An antibody Fv against a Parcubacteria DksA C4-type domain protein

The surface covered by the binder was a charged, cysteine-bearing loop and neighbouring helical patches of a DksA C4-type domain-containing protein from the unclassified Parcubacteria group. All structures and outcomes here were computed, not measured.

Target: MELSIVTEILGLLQRGQVEQALGHVSMAVSGLALAGPTRHEIAATARGRCQLGSFGTCDDCGKSISTSRLAKTNLAARFCTLCSKQK

Starting design: VH: QVQLKESGPGLVAPSQSLSITCTVSGFSLTSYHVHWVRQPPGKGLEWLGVIYRHGLTEYNSALMSRLSINRDNSKSQVFLKLNSLQTDDTAIYYCARMSRSVFFAFDYWGQGTLVTVSA VL: DIQMTQSPASLSASVGETVTITCRASENIGTALAWYQHKQGKSPQLLVYNAKNLAEGVPSRFSGSGSGTQFSLKINSLQPEDFGSYYCQHRYDTPFTFGGGTKLEIK

This is the structural model for those sequences.
């Protein structure tokens, strides 16, 4: 996934534009070369985290998740690199 | 009830090592992260490092060659060690708990312990 | 490392006044910012987390605002118990640096 898509989603969330961010998440995930059920699960997880205010934040240590890691995991990353190695 | 309490040597000579123990109660060290912060006299708060609930550590780069953090989960204790002490290591040393419930801010702090580095 | 520039370094105000303390991050930290109160002889206490959320038991006369690189702590109708030092801290990445602090003194 392109880094610019991740940066745009994070920017929208920072400005409090949650509904626009949800739309961008759904659009970005819909374009992935993945099975439909897998795409729906990825989108639901990422959208849920946007709504809770946890998107882009490590669930374990609270550090930001890098834009590269969010892009590589198609927005699905819940943990930073350090904390993901403990899973 | 969540509590943290630091215990340190009070007075230490330069070039020696500082050892401080943070004893915690009301939570498990395997469920929360514990940070170390110090305040030199007349100065602000300085973040020193963290031991995460999973046992890994991160340190302030300015101090990482001299600093280590360890723990004993069964005794509910976190240990700070600072080697090659200088007089500007004189400070009040705090341990603090990081909590997800306050978006990874420090919700509980120890009372602090003063360490003076003097010849 | 992300540097936190806090201003003013000191501030004198009277009971009943409104004061604002600012914190600037050297790079975009989103809302990964907390405010602490530190009174002499006591441990620091959490006031605000995630830039805007009041911690449990903090009076509503305190408010946090901002995102990105610029943040503020506002204290309305200053009370005698509000005098002391205030620090911002980011949690974006290590080191989790604090601002230089603001000493709030009674006039």
């Amino acid at each position: 996934m392109e880094l610019s898509i991740v940066t745009e989603i994070l920017g929208l969330l920072q400005r409090g534009q949650v509904e626009q961010a949800l739309g961008h998440v759904s659009m970005a995930v819909s374009g992935l070369a993945l099975a439909g059920p897998t795409r729906h699960e990825i989108a639901a997880t990422a959208r849920g985290r946007c709504q809770l205010g946890s998107f882009g934040t490590c669930d374990d240590c609270g550090k930001s998740i890098s834009t590269s890691r969010l892009a590589k995991t198609n927005l699905a990353a819940r943990f930073c690199t350090l904390c993901s190695k403990q899973k | 009830q969540v509590q943290l309490k630091e215990s340190g040597p009070g007075l230490v000579a330069p070039s020696q090592s500082l050892s401080i123990t943070c004893t915690v109660s009301g939570f498990s060290l395997t469920s929360y992260h514990v940070h170390w912060v110090r305040q030199p006299p007349g100065k602000g708060l300085e973040w020193l490092g963290v031991i995460y609930r999973h046992g890994l550590t991160e340190y302030n780069s300015a101090l990482m060659s001299r600093l280590s953090i360890n723990r004993d989960n069964s005794k509910s204790q976190v240990f700070l060690k600072l080697n090659s002490l200088q007089t500007d290591d004189t400070a009040i040393y705090y341990c603090a708990r990081m909590s997800r419930s306050v978006f990874f801010a420090f919700d509980y702090w120890g009372q602090g312990t003063l360490v003076t580095v003097s010849a | 490392d992300i540097q936190m520039t806090q201003s003013p370094a000191s501030l004198s105000a009277s009971v009943g006044e409104t004061v604002t303390i600012t914190c600037r991050a050297s790079e975009n930290i989103g809302t990964a910012l907390a405010w602490y109160q530190h009174k002499q002889g006591k441990s620091p206490q959490l006031l605000v987390y995630n830039a805007k959320n009041l911690a449990e038991g903090v009076p509503s006369r305190f408010s946090g605002s901002g995102s990105g690189t610029q943040f503020s702590l506002k204290i309305n109708s200053l009370q005698p118990e509000d005098f002391g030092s205030y620090y911002c801290q980011h949690r974006y990445d290590t080191p989790f640096t604090f601002g230089g602090g603001t000493k709030l003194e009674i006039k």

Numbering is sequential along each chain. The target loop ran from Thr57 to Ser64, with Gln14, Leu82 and Gln86 on the helices.

The first variant, heavy-chain R53K with light-chain R91G, was predicted to be a much poorer binder than the starting design. Heavy-chain Arg53 had formed a salt bridge with target Asp60, and light-chain Arg91 a hydrogen bond to the Gly62 backbone. Lysine keeps the charge with less reach and glycine has no side chain, but no reliable pose emerged to separate their effects.

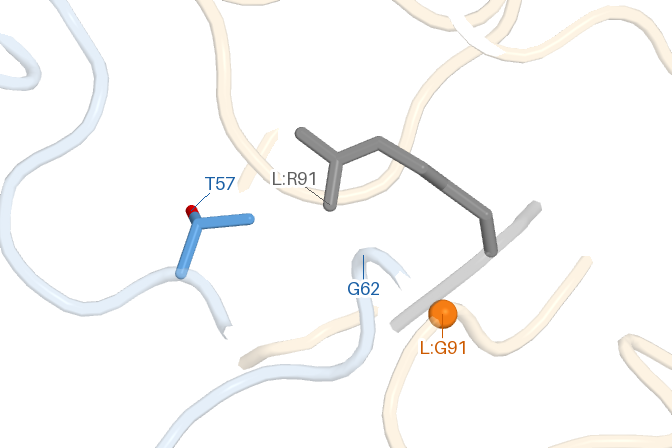
Light-chain R91G near target Thr57 and Gly62, with the old side chain gray, the new orange and the target blue. These views use one predicted model apiece and draw its polar contacts as dashes; the text counts only contacts that most of the models share.

Once heavy-chain S101E and F103G were made, the modelled interaction was severely undermined, leaving no dependable pose. Ser101 had made no lasting contact, and Phe103 only grazed target Leu52 and Gly53. Such slight contacts did not explain the loss.

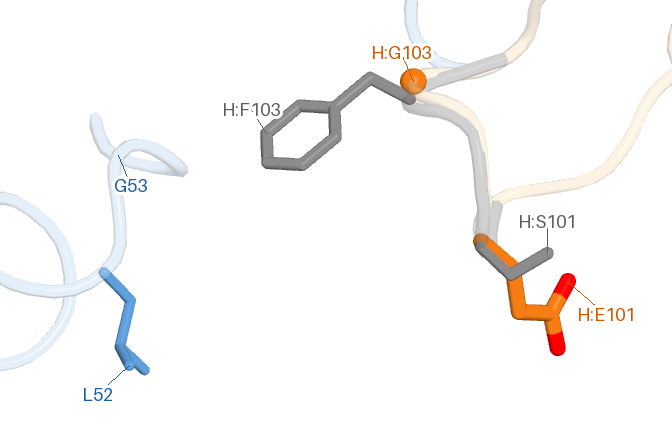
Heavy-chain F103G and S101E, overlaid on the earlier pose, near target Leu52 and Gly53.

Following heavy-chain R53I and L56F, the binder was expected to bind far less tightly, and its placement became uncertain. Isoleucine could not replace the salt bridge from Arg53 to target Asp60, while phenylalanine added bulk where Leu56 lay against target Leu82 and Gln86. Either could have mattered.

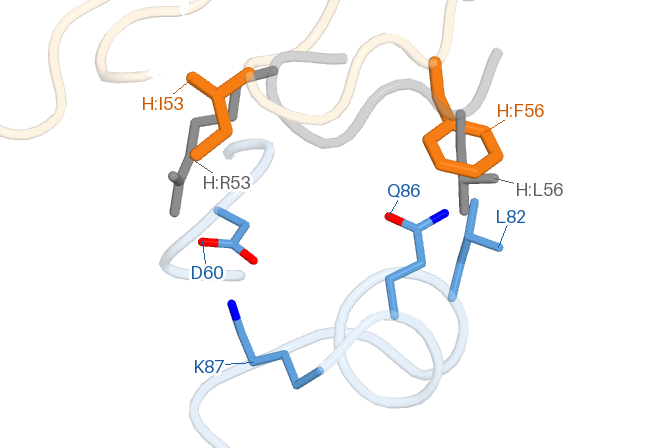
Heavy-chain L56F and R53I with target Asp60, Leu82, Gln86 and Lys87.

When light-chain F96T was introduced, predicted binding was greatly weakened and no clear pose remained. Phe96 had rested against target Lys63 from the third light-chain loop. Threonine was probably too short to reach the target from there.

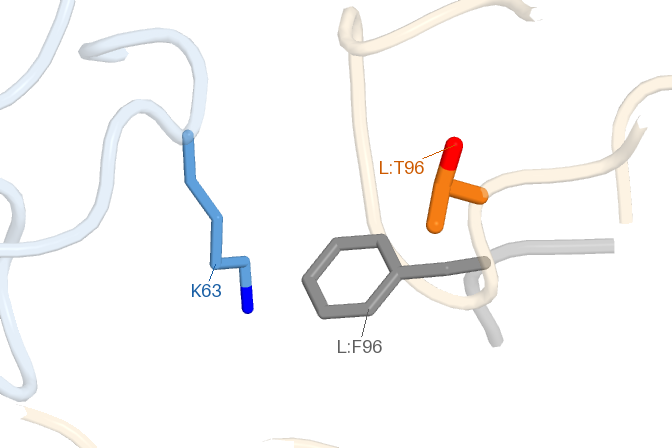
Light-chain F96T beside target Lys63.

Computationally, heavy-chain S101E with light-chain Y92F bound favorably compared with the starting design, and this variant became the best design so far. Glu101, like serine, found no steady partner. Phe92 kept the tyrosine's packing and backbone-to-backbone hydrogen bond with target Ser64, while heavy-chain Arg100 stopped packing against target Asp59. These contacts left the gain unexplained.

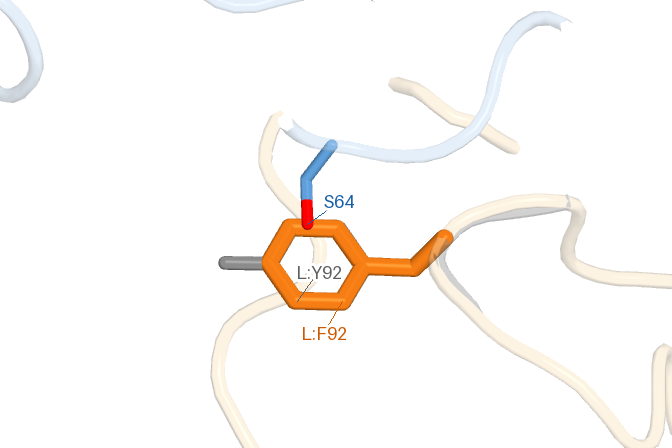
Light-chain Y92F beside target Ser64.

For heavy-chain F104Y, the computed result was a loss relative to the best design so far. Phe104, in the third heavy-chain loop, lay across target Thr57, Asp60, Cys61 and Gly62. Tyrosine kept that packing and added hydrogen bonds to the backbone of Cys58 and Asp59. Burying its hydroxyl may have cost more than those bonds returned.

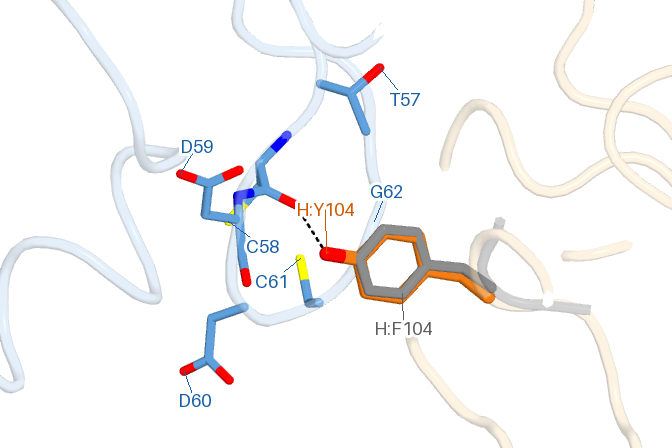
Heavy-chain F104Y with target residues Thr57 through Gly62.

Heavy-chain L56F with light-chain F96W was predicted to make a much poorer binder. Phe56 still met target Leu82 and Gln86, and Trp96 still met Lys63. Heavy-chain His33 gained contact with target Cys61, and Arg100 with Asp59. However, heavy-chain Glu58 left target Leu82, and light-chain Arg91 lost its bond to the Gly62 backbone. The larger rings may have shifted the fit.

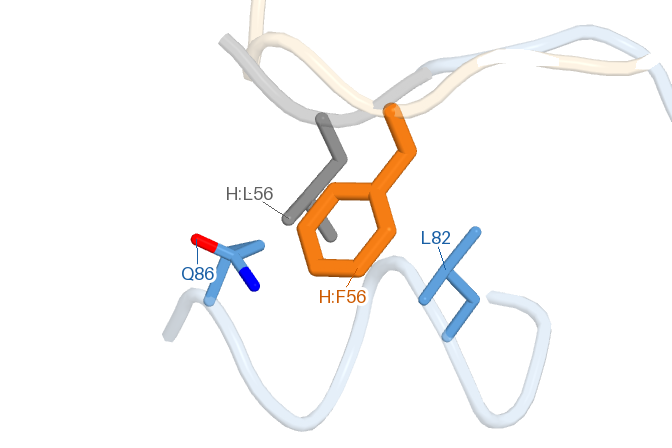
Heavy-chain L56F with target Leu82 and Gln86.

Once light-chain G30D was made, the modelled interaction was undermined. Both glycine and aspartate only brushed target Gln14, so the contacts gave no clear reason. The added charge found no partner, and the first light-chain loop may have preferred glycine's flexibility.

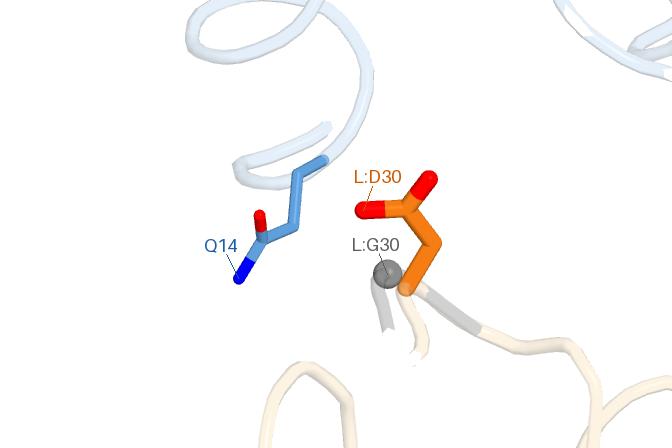
Light-chain G30D near target Gln14.

Following heavy-chain E58G, the binder was expected to bind much less tightly, with no trustworthy pose. Glu58 had paired its carboxylate with target Lys63 and packed against Leu82. Glycine could do neither, which suggested that this side chain helped tie the target's loop and helix to the binder.

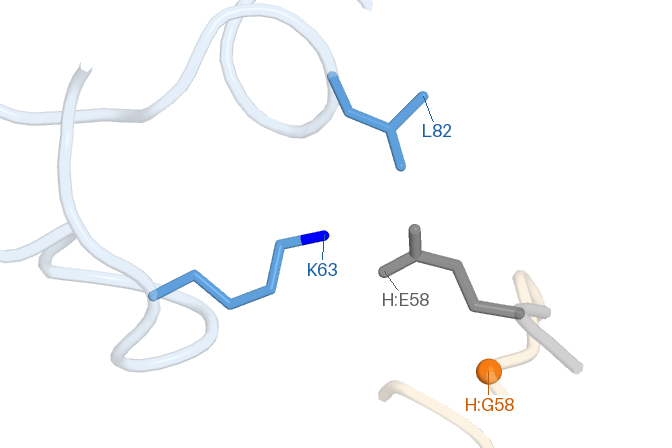
Heavy-chain E58G with target Lys63 and Leu82.

When heavy-chain R100M was introduced, predicted binding fell sharply and the pose was unresolved. In the best design so far, Arg100 formed a salt bridge with target Asp59. Methionine is long and flexible but neutral, so the missing charge was the likely cause.

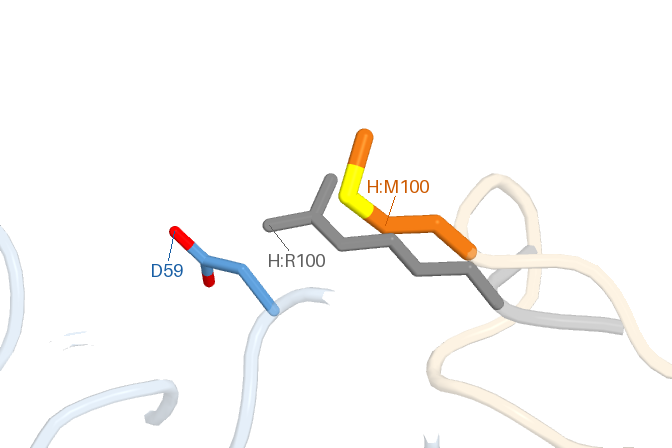
Heavy-chain R100M beside target Asp59.

Computationally, heavy-chain F104L with light-chain T94Q bound very unfavorably and could not be placed reliably. Leucine offered less flat surface than the Phe104 ring spanning the target loop, while glutamine lengthened a residue that had just skimmed target Lys63. Neither swap was tested alone.

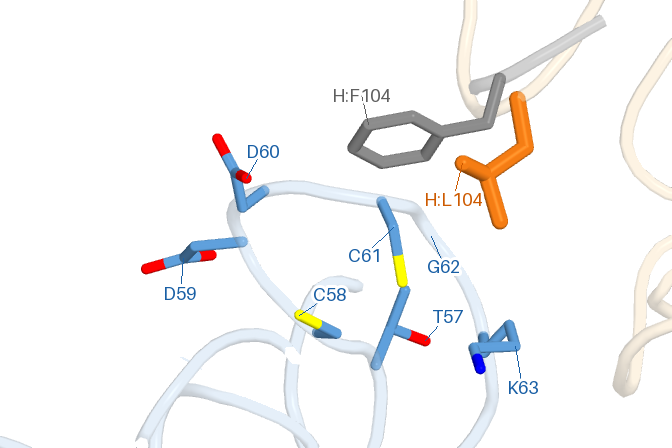
Heavy-chain F104L, overlaid on the earlier pose, with target Thr57 through Lys63.

For the light-chain reversion F92Y, the computed result was a loss. Tyrosine kept the packing and backbone pairing with target Ser64, and its backbone even gained a further hydrogen bond to that residue. Because heavy-chain Glu101 stayed in place, this variant isolated a preference for Phe92, though the contacts did not account for it.

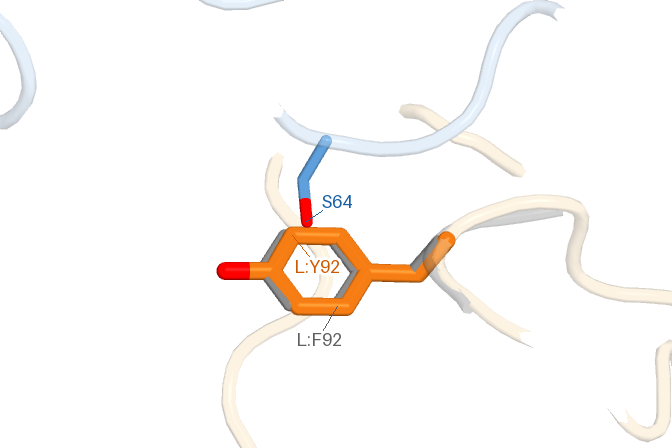
Light-chain F92Y beside target Ser64.

Heavy-chain E58Y with light-chain G30T was predicted to leave a far poorer binder, without a credible pose. Tyrosine lacked the charge that Glu58 had presented to target Lys63, and threonine added a branched side chain near target Gln14. Both positions had also suffered when changed singly.

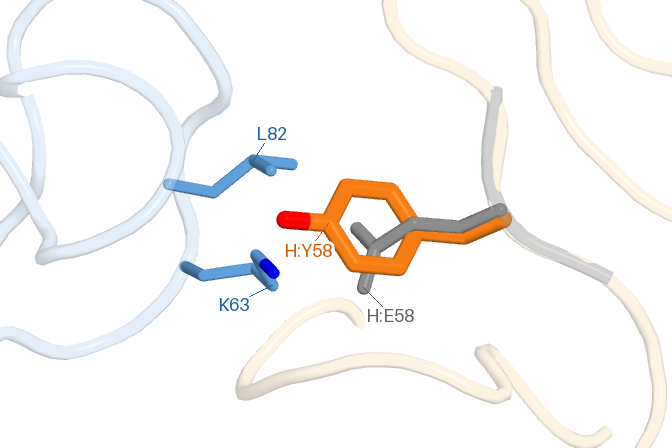
Heavy-chain E58Y, overlaid on the earlier pose, with target Lys63 and Leu82.

Once heavy-chain Y52W and F104S were made, the modelled interaction was badly undermined and no firm pose was found. Tyr52 had nestled against target Cys61 and Leu82, where tryptophan might be crowded. Serine removed the ring covering the target loop, an equally plausible cause.

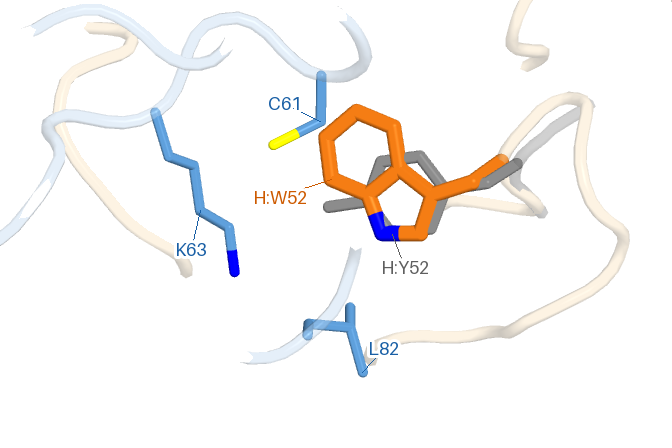
Heavy-chain Y52W, overlaid on the earlier pose, with target Cys61, Lys63 and Leu82.

Following heavy-chain M98N and light-chain D93M, expected binding was far weaker and the pose indeterminate. Met98 had lightly touched target Cys61. Asp93, originally salt-bridged to target Lys63, by now only grazed it. A polar group near the cysteine or less negative charge near the lysine might have hurt.

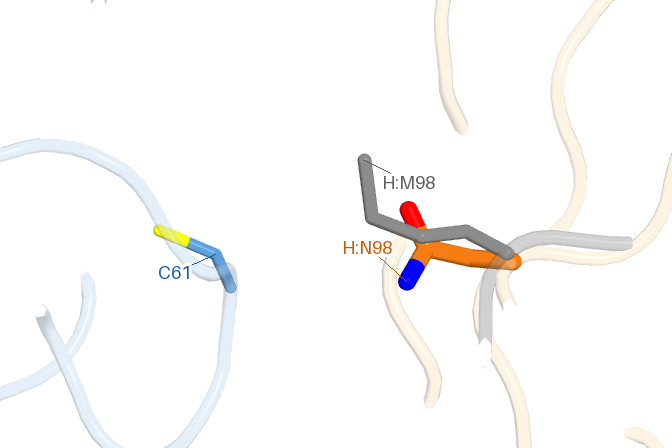
Heavy-chain M98N, overlaid on the earlier pose, near target Cys61.

When heavy-chain H54N and F104S were introduced, predicted binding was greatly weakened, with no settled pose. His54 had hydrogen-bonded to target Asp60 and leaned on Gln86, contacts that the smaller asparagine might not maintain. Serine again stripped away the Phe104 ring, so the effects could not be separated.

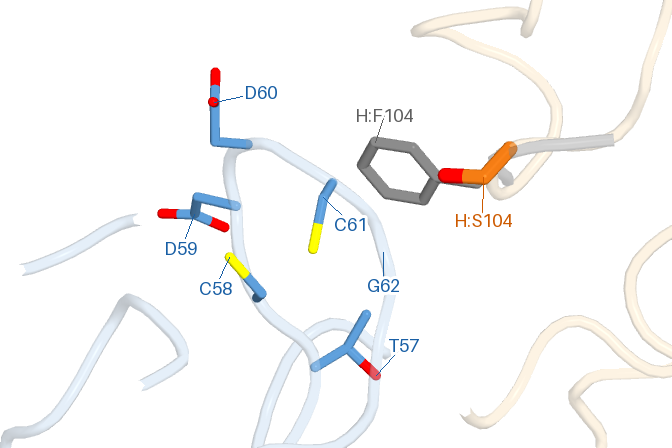
Heavy-chain F104S, overlaid on the earlier pose, with target Thr57 through Gly62.

Computationally, light-chain F96R bound favorably, and it was carried forward as the best design so far. Phenylalanine's packing against target Lys63 gave way to a hydrogen bond from arginine to the Cys61 backbone. A long, flexible donor apparently reached a carbonyl that phenylalanine, threonine and tryptophan had not engaged.

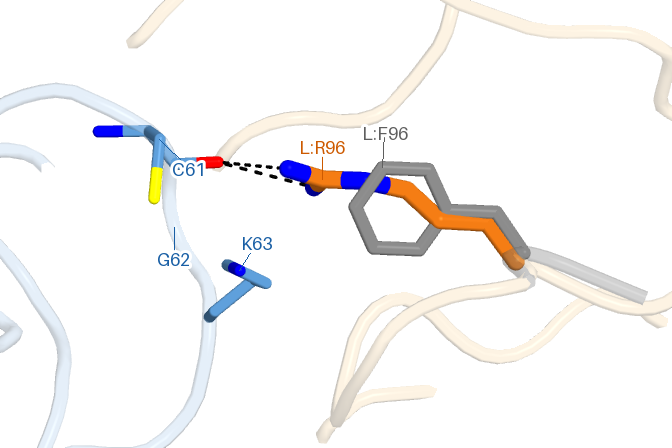
Light-chain F96R with target Cys61, Gly62 and Lys63.

For heavy-chain F103I with light-chain D93N, the computed result was a large loss and an unreliable pose. Phe103 had by then settled against target Gly53, a flat spot that may suit a ring better than branched isoleucine. Asparagine removed Asp93's charge at the fringe of target Lys63. Either swap could have been responsible.

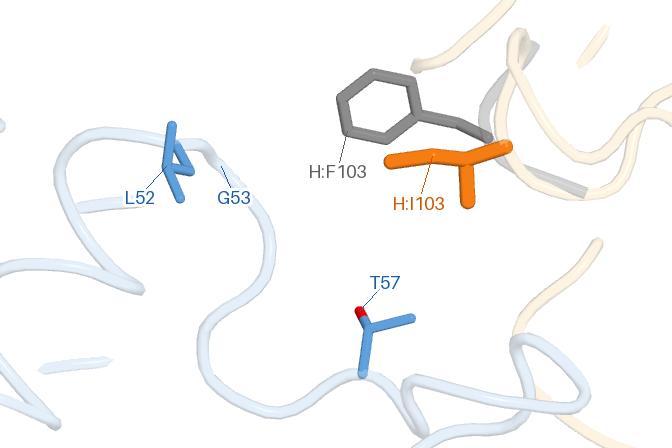
Heavy-chain F103I, overlaid on the earlier pose, with target Leu52, Gly53 and Thr57.

The best design overall carried heavy-chain S101E and light-chain Y92F and F96R. It was predicted to bind far better than the starting design, with moderate confidence in its interface.

Final design: VH: QVQLKESGPGLVAPSQSLSITCTVSGFSLTSYHVHWVRQPPGKGLEWLGVIYRHGLTEYNSALMSRLSINRDNSKSQVFLKLNSLQTDDTAIYYCARMSREVFFAFDYWGQGTLVTVSA VL: DIQMTQSPASLSASVGETVTITCRASENIGTALAWYQHKQGKSPQLLVYNAKNLAEGVPSRFSGSGSGTQFSLKINSLQPEDFGSYYCQHRFDTPRTFGGGTKLEIK

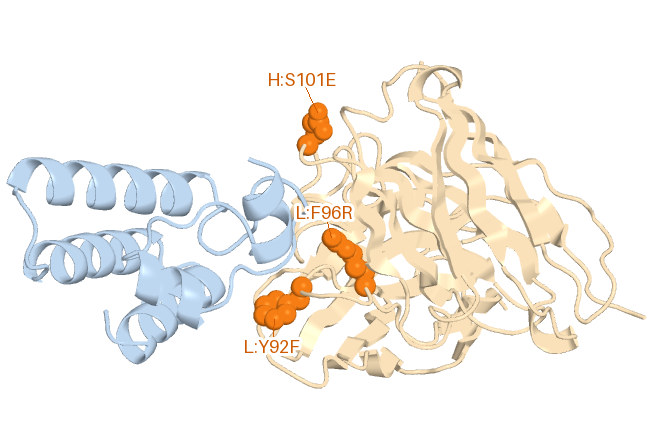
The final complex, with the target pale blue, the binder pale orange and side chains differing from the start as orange spheres.

The predictions favored a binder that matched the target loop's charges: heavy-chain Arg100 for Asp59, Glu58 for Lys63 and, on evidence from paired swaps only, Arg53 for Asp60. They favored hydrogen-bond donors reaching the loop's backbone, with light-chain Arg96 at Cys61, light-chain Arg91 at Gly62 and heavy-chain His33 at Asp60. Phenylalanine was preferred to tyrosine at heavy-chain 104, across the loop, and at light-chain 92, beside Ser64. Heavy-chain Tyr52, His54 and Leu56 covered the helical patch at Leu82 and Gln86, and light-chain Asn28 and Ser67 met Gln14.

The predictions argued against removing the charged partners, shortening light-chain 96 or putting aspartate at light-chain 30, and less certainly against larger rings near Leu82 or smaller side chains at heavy-chain 103 and 104. Extra hydrogen bonds alone did not guarantee better predicted binding.